Nanobody design against a YhbY family RNA-binding protein

The target is a YhbY family RNA-binding protein from Methylomicrobium lacus.

Target sequence: MNSTDKKQLRAEAHSQKPVIMIGQAGLTPAVLAEIEIALDCHELLKVRIRAEREDRQRISQEIIASTGAELIQMIGQIAVLYRSNPEKRIKKEAPIKKSKPKPKPKPKPKPKKDFTNRW

Starting nanobody, numbered sequentially rather than by an antibody scheme: QVQLVESGGGSVQPGESLRLSCQASGRISSLLAMAWYRQAPGKQRELVARINSIGKPRYGDSAWGRFTISRDNTRNTVYLQMTSLNVEDTAVYYCNGAGLDPDNPYKLVKYWGRGTQVTVSS

This is the structural model for those sequences.
Amino acid sequence: MNSTDKKQLRAEAHSQKPVIMIGQAGLTPAVLAEIEIALDCHELLKVRIRAEREDRQRISQEIIASTGAELIQMIGQIAVLYRSNPEKRIKKEAPIKKSKPKPKPKPKPKPKKDFTNRW
Amino acid sequence: QVQLVESGGGSVQPGESLRLSCQASGRISSLLAMAWYRQAPGKQRELVARINSIGKPRYGDSAWGRFTISRDNTRNTVYLQMTSLNVEDTAVYYCNGAGLDPDNPYKLVKYWGRGTQVTVSS
């Protein structure tokens, strides 16, 4: 993502309130699941990381590594994350479709259970 | 400190399937996600699929609807099941791991395998 796109995202994020809070337990599996859902829904997301500065940096890097999201900015305890969801744009670009829909086939991975956080 | 070894590449005809494997070893507790990338000659490396520590998969545009990423926690192995292959899928496929440096835990590090060739030709 280039610097012009980041500036636009920072401006858009300025008025938003954080939608997810990370507390003393850090980036738990439950919090990570919540962040994944929020990124798919909103693409641009504020997360408050209630930790000391060194822990905030570590936790933000854990989020990036886990989700593939991009860190747009970090102000105090607030991390602004962006991750594109093309399926969301496909739905918005078809408000006036006169032809039959042409959805891409979605992979529906059927994860076998047992994907635990062994890592 | 983390080693990634790909296997399962080869030559197939259009419409066929392949399953790639990537086994992680070493300090694997530092890994937070694993992924498959590919690079065709003359093109930039592109994301094919990613799976994080809670098993959430995510796919690049080229893989959508045809490929499935999965993880075997017992073997520390990540798979890429590829179906409906076509000539545009010919590339070197690389396993990737992302995590934090154990000695510098605010530094993101990425690990790469050597790659496995997939060739689709009629």
């Amino acid at each position: 993502m280039n610097s012009t796109d980041k500036k636009q995202l920072r401006a858009e994020a300025h008025s938003q309130k954080p939608v997810i809070m990370i507390g003393q337990a850090g980036l738990t599996p439950a919090v990570l699941a919540e962040i994944e859902i929020a990124l798919d829904c909103h693409e641009l997301l504020k997360v408050r990381i209630r930790a000391e500065r060194e822990d905030r940096q570590r936790i933000s890097q854990e989020i990036i590594a886990s989700t593939g999201a991009e860190l747009i900015q970090m102000i105090g305890q607030i991390a602004v994350l962006y991750r594109s969801n093309p399926e969301k744009r496909i739905k918005k670009e078809a408000p006036i479709k006169k032809s039959k829909p042409k959805p891409k086939p979605k992979p529906k991975p059927k994860p076998k259970k047992d994907f635990t956080n062994r890592w | 400190q983390v080693q990634l070894v790909e296997s399962g590449g080869g030559s197939v005809q259009p419409g066929e399937s392949l399953r790639l494997s990537c086994q992680a070893s070493g300090r694997i507790s530092s890994l937070l996600a694993m992924a498959w990338y590919r690079q065709a000659p003359g093109k930039q490396r592109e994301l094919v699929a990613r799976i994080n520590s809670i098993g959430k998969p995510r796919y690049g545009d080229s893989a959508w609807g045809r490929f499935t990423i999965s993880r075997d926690n017992t073997r520390n192995t990540v798979y890429l099941q590829m179906t409906s292959l076509n000539v545009e899928d010919t590339a070197v496929y690389y396993c990737n791991g992302a995590g934090l440096d154990p000695d510098n835990p605010y530094k993101l590090v990425k690990y790469w395998g050597r790659g496995t060739q997939v060739t689709v030709s009629s």

All structures and binding changes described here are computed predictions, not laboratory measurements.

Round 1 makes the substitutions S29->D, I54->F and A98->E, which together are expected to hurt binding. Binder F54 in CDR2 meets target P29, L32 and A33 just as the isoleucine does, while binder position 29 has no steady partner before or after. In CDR3, E98 keeps the alanine's contact with target A65. The bulkier ring or the new charge beside a nonpolar side chain could be the cost. The starting design remains the running best.

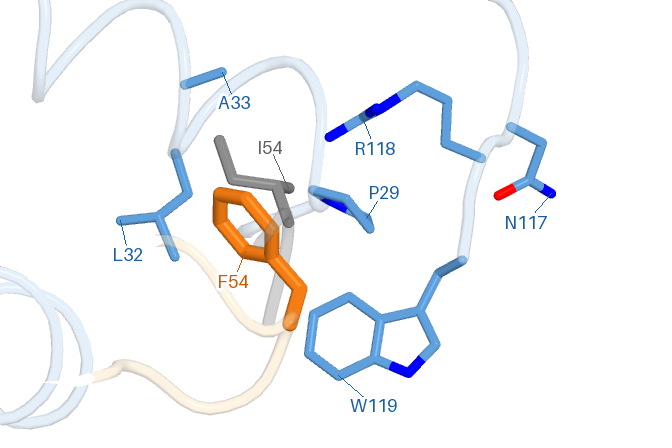
I54->F near target P29, L32 and A33, with the old side chain in gray, the new one in orange and target residues in blue. These views use one predicted model apiece and draw its polar contacts as dashes; the text goes by what most predictions agree on, which may be fewer bonds.

Round 2 tries I28->T and P105->L, and predicted binding is essentially unchanged. Binder position 28 in CDR1 makes no lasting contact either way. In CDR3, leucine rests against target R58 as the proline does, apparently an even trade between nonpolar side chains. Neither is kept.

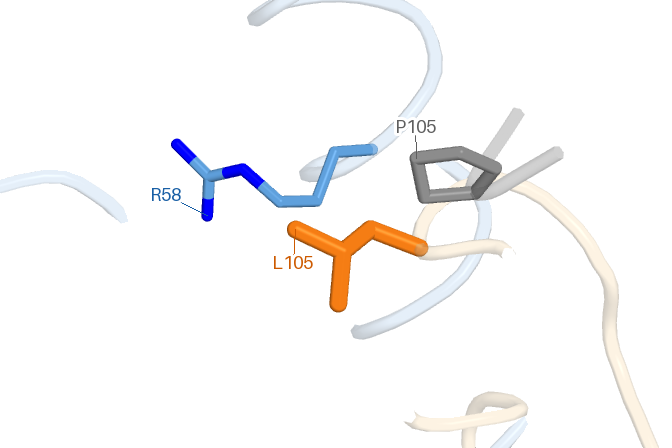
P105->L beside target R58.

Round 3 pairs K107->P with L108->I in CDR3 and is predicted to stabilize the complex. Binder L108 touches only target A65, whereas I108 also reaches Q61. Neither residue at binder position 107 has a steady partner. As the pose shifts, binder A98 leaves target A65 and binder L100 leaves target Q61. Proline may stiffen the loop and isoleucine may fit the helix better, but their effects cannot be separated. Both enter the running best.

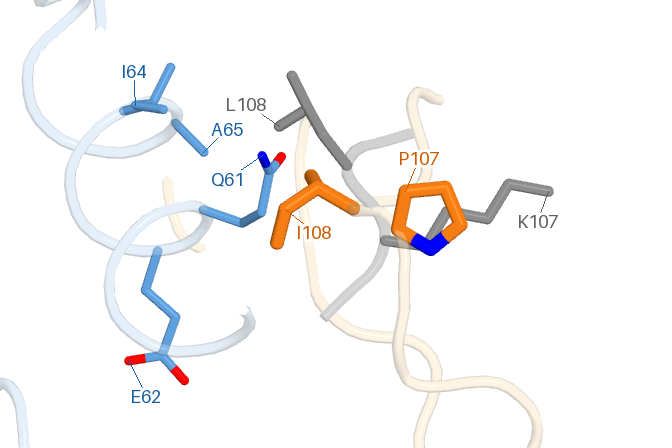
L108->I and K107->P with target Q61, E62, I64 and A65.

In round 4, L32->E and Y59->Q are expected to hurt badly. Binder L32 in CDR1 normally lies against target E62 and A65, and binder Y59 in CDR2 has no steady contact. The variant cannot be placed reliably, so its contacts are unknown, though a carboxylate beside target E62 would plausibly be repelled. The pair is dropped.

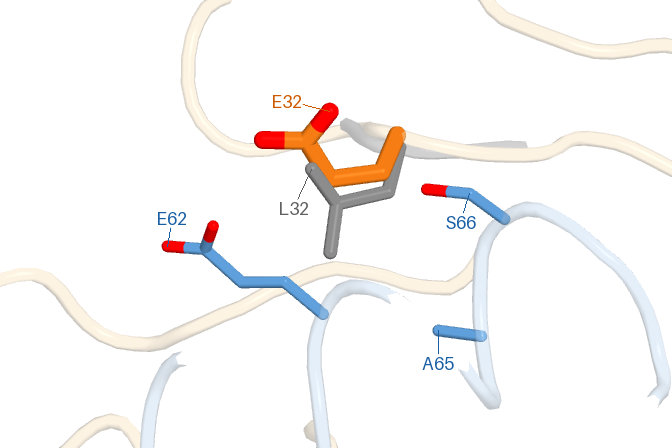
L32->E, overlaid on the earlier pose, with target E62, A65 and S66.

Round 5 tests G55->D alone, which is expected neither to help nor to hurt. Neither glycine nor aspartate at this CDR2 position engages the target consistently, which may be why the added charge is tolerated. The running best keeps glycine.

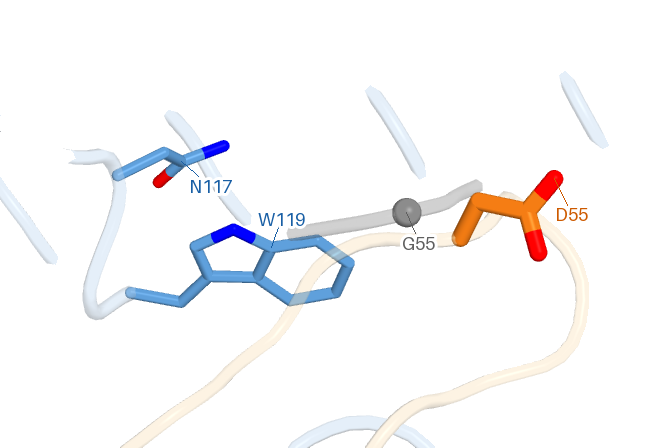
G55->D with target N117 and W119.

Round 6 makes the single substitution I54->V, predicted to destabilize the complex greatly. Isoleucine covers target P29, L32 and A33, but valine, one carbon smaller, loses A33. Binder R50 picks up target G68 in the shifted pose, evidently without making up the difference. This nonpolar patch seems to need the longer side chain, and I54 stays.

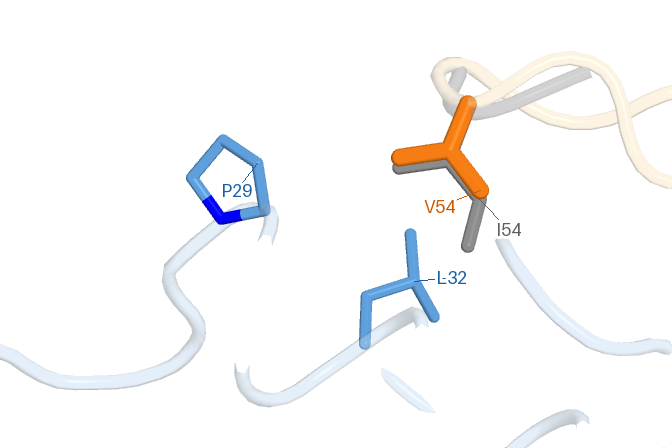
I54->V with target P29 and L32, the old binder overlaid on the new pose.

Round 7 combines A33->V and N52->A, and strong destabilization is predicted. Binder N52 in CDR2 hydrogen bonds to target E36 and the backbone of S66, which an alanine side chain cannot do. Binder A33 in CDR1 only grazes target A65 and S66, and valine might crowd that spot. The variant has no dependable pose to support either explanation, and both substitutions are discarded.

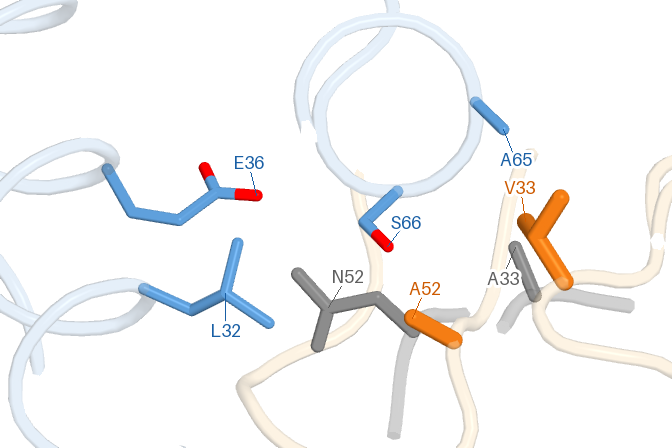
N52->A and A33->V with target L32, E36, A65 and S66.

In round 8, R58->N is expected to help. The binder's arginine, in CDR2, forms a salt bridge with target D40 and a hydrogen bond to the backbone of target S84, but it also sits against the positive target R83. Asparagine gives up those bonds and still touches R83, so relief of repulsion is a likely reason for the gain. Elsewhere, binder R50 gains target G68, and binder K56 gains a salt bridge to target E36 while itself moving near R83. N58 joins the running best.

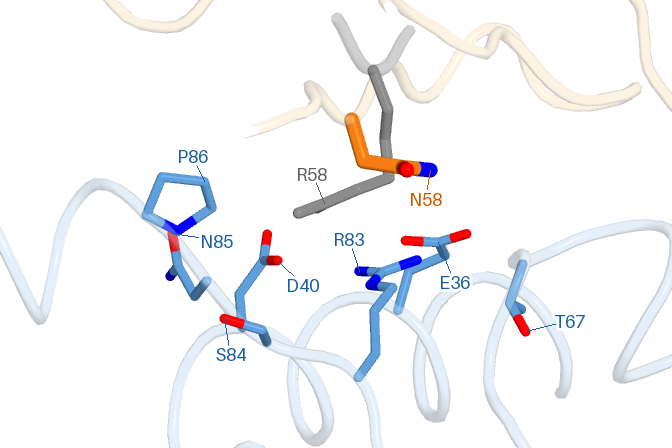
R58->N among target E36, D40, T67, R83 and S84.

Round 9 brings in R50->Y, Y59->D and L100->F, a set predicted to destabilize the complex severely. In the running best, R50 of CDR2 lies along target T67 and G68, while binder Y59 and L100 just brush target P86 and E62, respectively. The variant's placement is uncertain. Losing the arginine's fit is a reasonable suspicion, but any of the three could contribute, and none is kept.

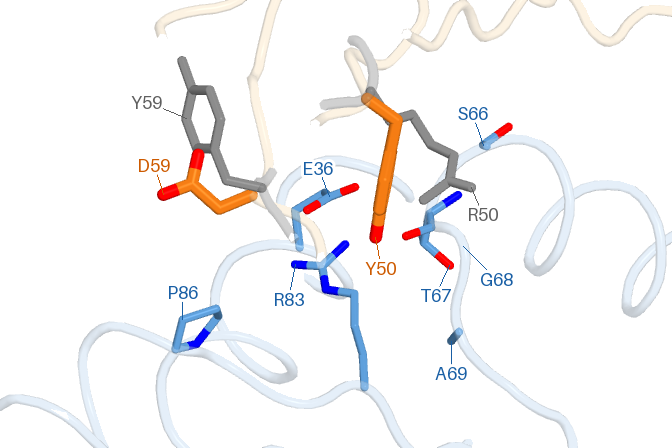
R50->Y and Y59->D, overlaid on the earlier pose, with target T67, G68, R83 and P86.

Round 10 tries R50->F, I54->N and L100->Y, which are also expected to hurt greatly. They replace the binder's arginine at target T67 and G68, put a polar amide where isoleucine covers target P29, L32 and A33, and enlarge the side chain near target E62. No trustworthy pose emerges, so a mismatch at these sites is only an inference. The running best stands.

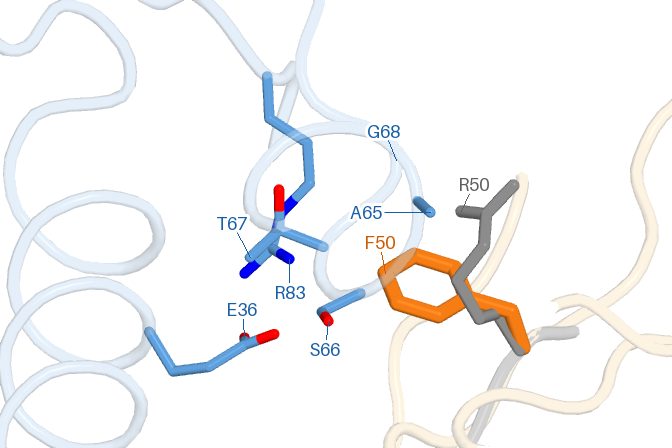
R50->F, overlaid on the earlier pose, with target E36, T67, G68 and R83.

With S53->T, N58->R and G99->T, round 11 is predicted to destabilize the complex sharply. The restored binder R58 regains its bond to the target S84 backbone and its closeness to the like charge of target R83, but not its salt bridge to D40. The contacts that binder R50 and K56 gain in round 8 disappear, although binder L100 now reaches target R58. Binder position 53 still skims target L32, and 99 remains without a partner. This fits the repulsion argument without isolating it, and the set is dropped.

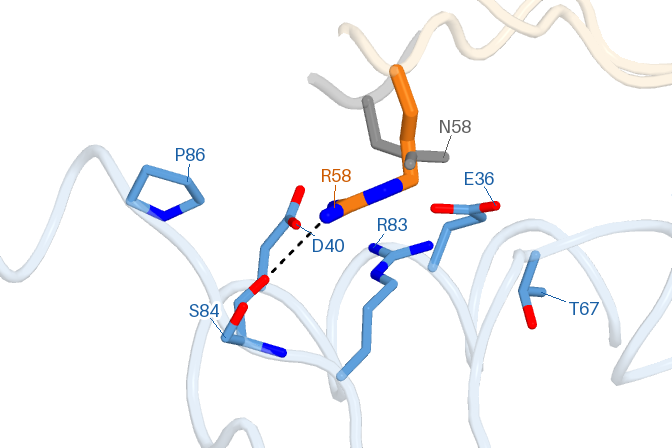
N58->R with target E36, D40, R83 and S84.

Round 12 tests N58->L, which is expected to hurt. Leucine touches target R83 as asparagine does, but the pose moves and binder framework residue W64 loses target P86. Being uncharged is apparently not enough here, and a small polar amide may suit the surroundings of R83 better than a hydrocarbon. N58 is retained.

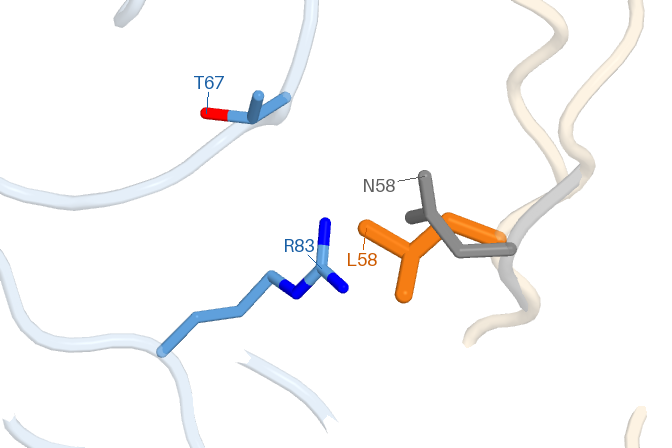
N58->L with target T67 and R83, the old binder overlaid on the new pose.

Round 13 introduces I54->E, Y59->H and I108->V, and the prediction is a much less stable complex. Glutamate brings a charge to the position facing nonpolar target P29, L32 and A33, which is probably costly. Valine also shortens the side chain that meets target Q61 and A65, and histidine replaces a tyrosine in faint contact with target P86. The variant cannot be positioned with confidence, and nothing carries forward.

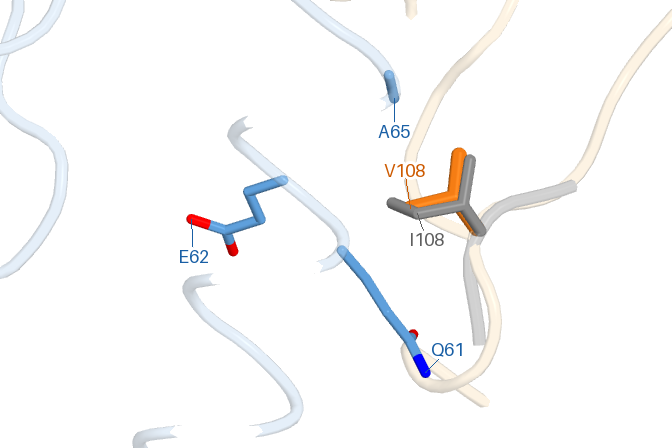
I108->V, overlaid on the earlier pose, with target Q61, E62 and A65.

Round 14 takes R50->F by itself, and it is expected to hurt severely. The nanobody adopts a different pose, with F50 against target A33, E36 and I37 instead of the arginine's T67 and G68. A rigid ring seems unable to stand in for the long, flexible, polar side chain at the end of that target helix. This could also contribute to rounds 9 and 10. R50 stays.

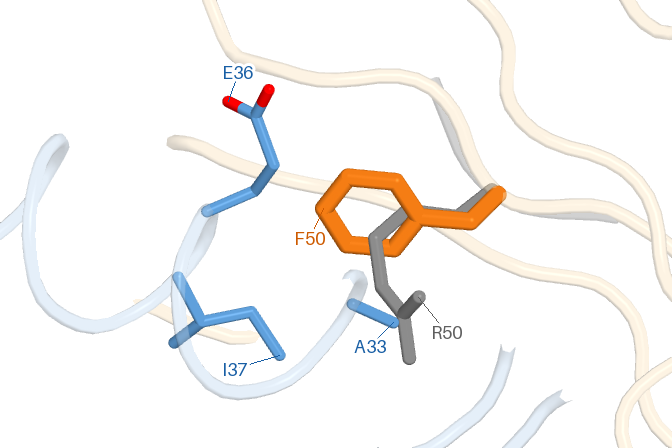
R50->F with target A33, E36 and I37, the old binder overlaid on the new pose.

In round 15, S30->D, M34->L and S53->T leave the predicted stability about where it is. Binder L34 in CDR1 gains target W119, and binder position 53 exchanges a light touch on target L32 for contact with R118 and W119. Binder position 30 has no steady partner either way. The added contacts with the target's C-terminus bring no evident net benefit, and the running best is unchanged.

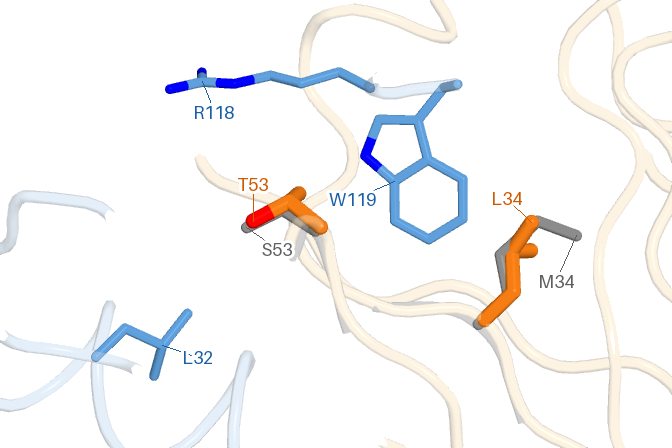
S53->T and M34->L with target L32, R118 and W119, the old binder overlaid on the new pose.

Round 16 pairs I54->S with P107->M and is predicted to destabilize the complex heavily. Of the isoleucine's contacts with target P29, L32 and A33, serine keeps only a trace at L32, and binder N52 loses its bond to the target S66 backbone. Binder M107 lacks the proline's glancing contact with target Q61. An uncovered nonpolar patch would agree with round 6, though a looser CDR3 may add to the loss. Both are rejected.

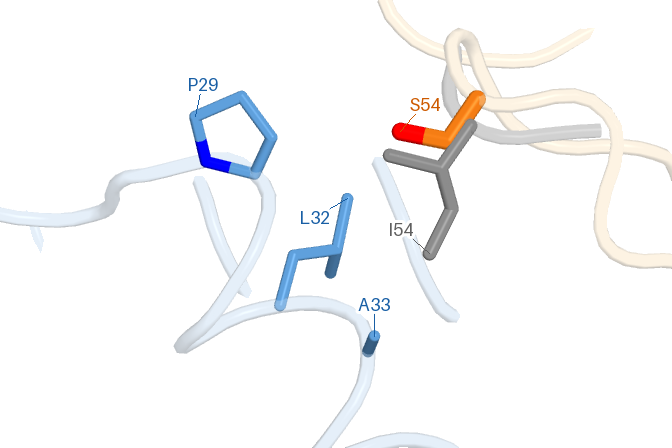
I54->S facing target P29, L32 and A33.

Round 17 makes S53->T, G55->D and K56->Y in CDR2, which together are expected to help. Binder K56 forms salt bridges with target E36 and D40 but lies near target R83. Tyrosine removes that like charge, lies across target E36, I37 and D40, and hydrogen bonds to D40. Binder T53 meets target N117 and W119 in place of L32, while D55 finds no steady partner.

The shifted pose also brings binder L31 and M34 onto target W119 and binder A33 onto target S66, although binder N52 loses its bond to the S66 backbone. Since G55->D is neutral in round 5 and S53->T is part of a neutral set in round 15, the tyrosine is a plausible contributor, but it is not tested alone. All three enter the running best.

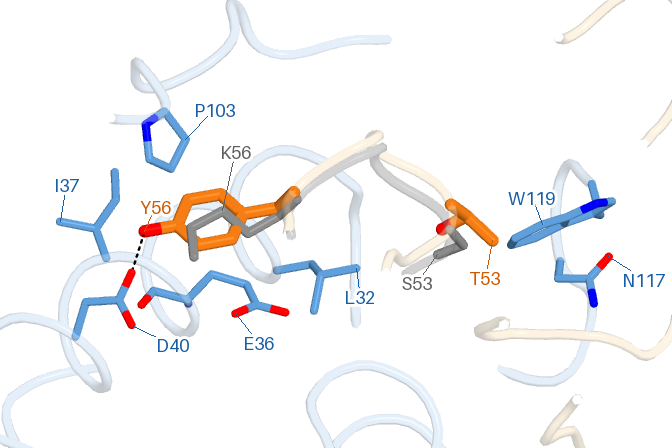
K56->Y and S53->T with target E36, I37, D40, N117 and W119, the old binder overlaid on the new pose.

Round 18 tries L31->N and I108->V, predicted to destabilize the complex. In CDR1, N31 loses the leucine's contact with target W119. In CDR3, V108 holds target Q61 and A65 but misses I64, which isoleucine reaches in the running best. Binder L32 also comes away from target E62 and A65, and binder M34 from W119. Reduced nonpolar contact from either substitution could explain the result, and neither is kept.

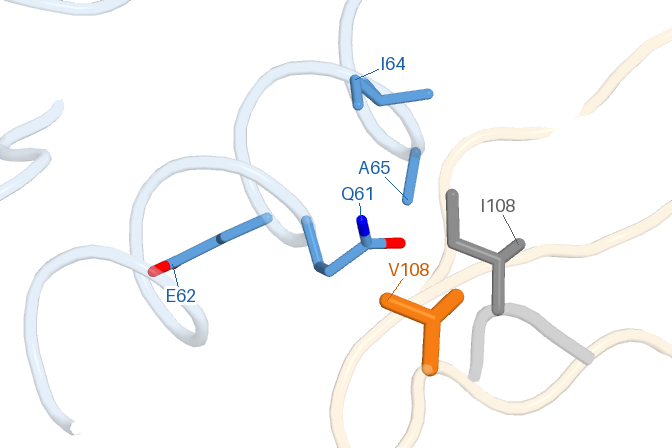
I108->V with target Q61, E62, I64 and A65.

The best design overall comes from round 17 and carries S53->T, G55->D, K56->Y, R58->N, K107->P and L108->I. Its interface is modelled with confidence, and it is predicted to form a far more stable complex than the starting nanobody.

Final sequence: QVQLVESGGGSVQPGESLRLSCQASGRISSLLAMAWYRQAPGKQRELVARINTIDYPNYGDSAWGRFTISRDNTRNTVYLQMTSLNVEDTAVYYCNGAGLDPDNPYPIVKYWGRGTQVTVSS

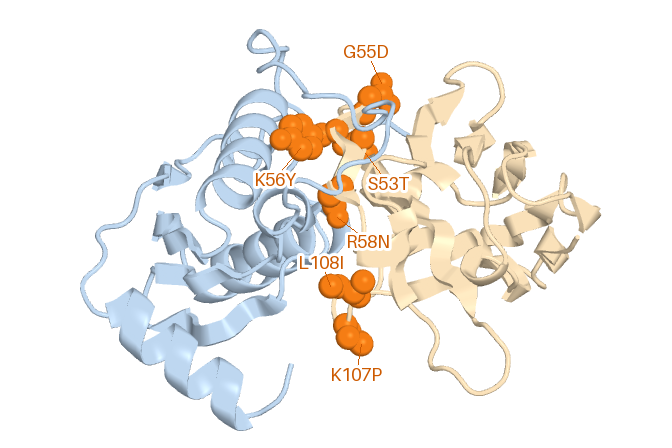
The whole final complex, with the target in pale blue, the binder in pale orange and side chains that differ from the start as orange spheres.

For this target, the predictions favor an interface built around CDR2. The firmest evidence comes from single substitutions, which support isoleucine at binder position 54 to cover target P29, L32 and A33, arginine at 50 along target T67 and G68, and a small, neutral, polar asparagine at 58 beside target R83. In the final model, binder R50 and N58 both hydrogen bond to the target T67 backbone, which phenylalanine and leucine side chains cannot do.

Combined substitutions give less direct support to binder N52 as a hydrogen bond partner for target E36, and to binder Y56 across target E36, I37 and D40. They also favor aliphatic side chains on the target helix spanning Q61 to A65, supplied by binder L32 and by I108 with P107 beside it. Contacts with target W119 deserve caution, because it ends a tail rich in lysine and proline that is probably flexible.

The predictions argue against shortening binder position 54, and every set that makes it polar, charged or aromatic also fares worse. They likewise disfavor an aromatic ring at 50, arginine or leucine at 58 and, less certainly, an acid at 32 or valine at 108. Binder positions 28, 30, 55 and 105 appear to tolerate the substitutions tried.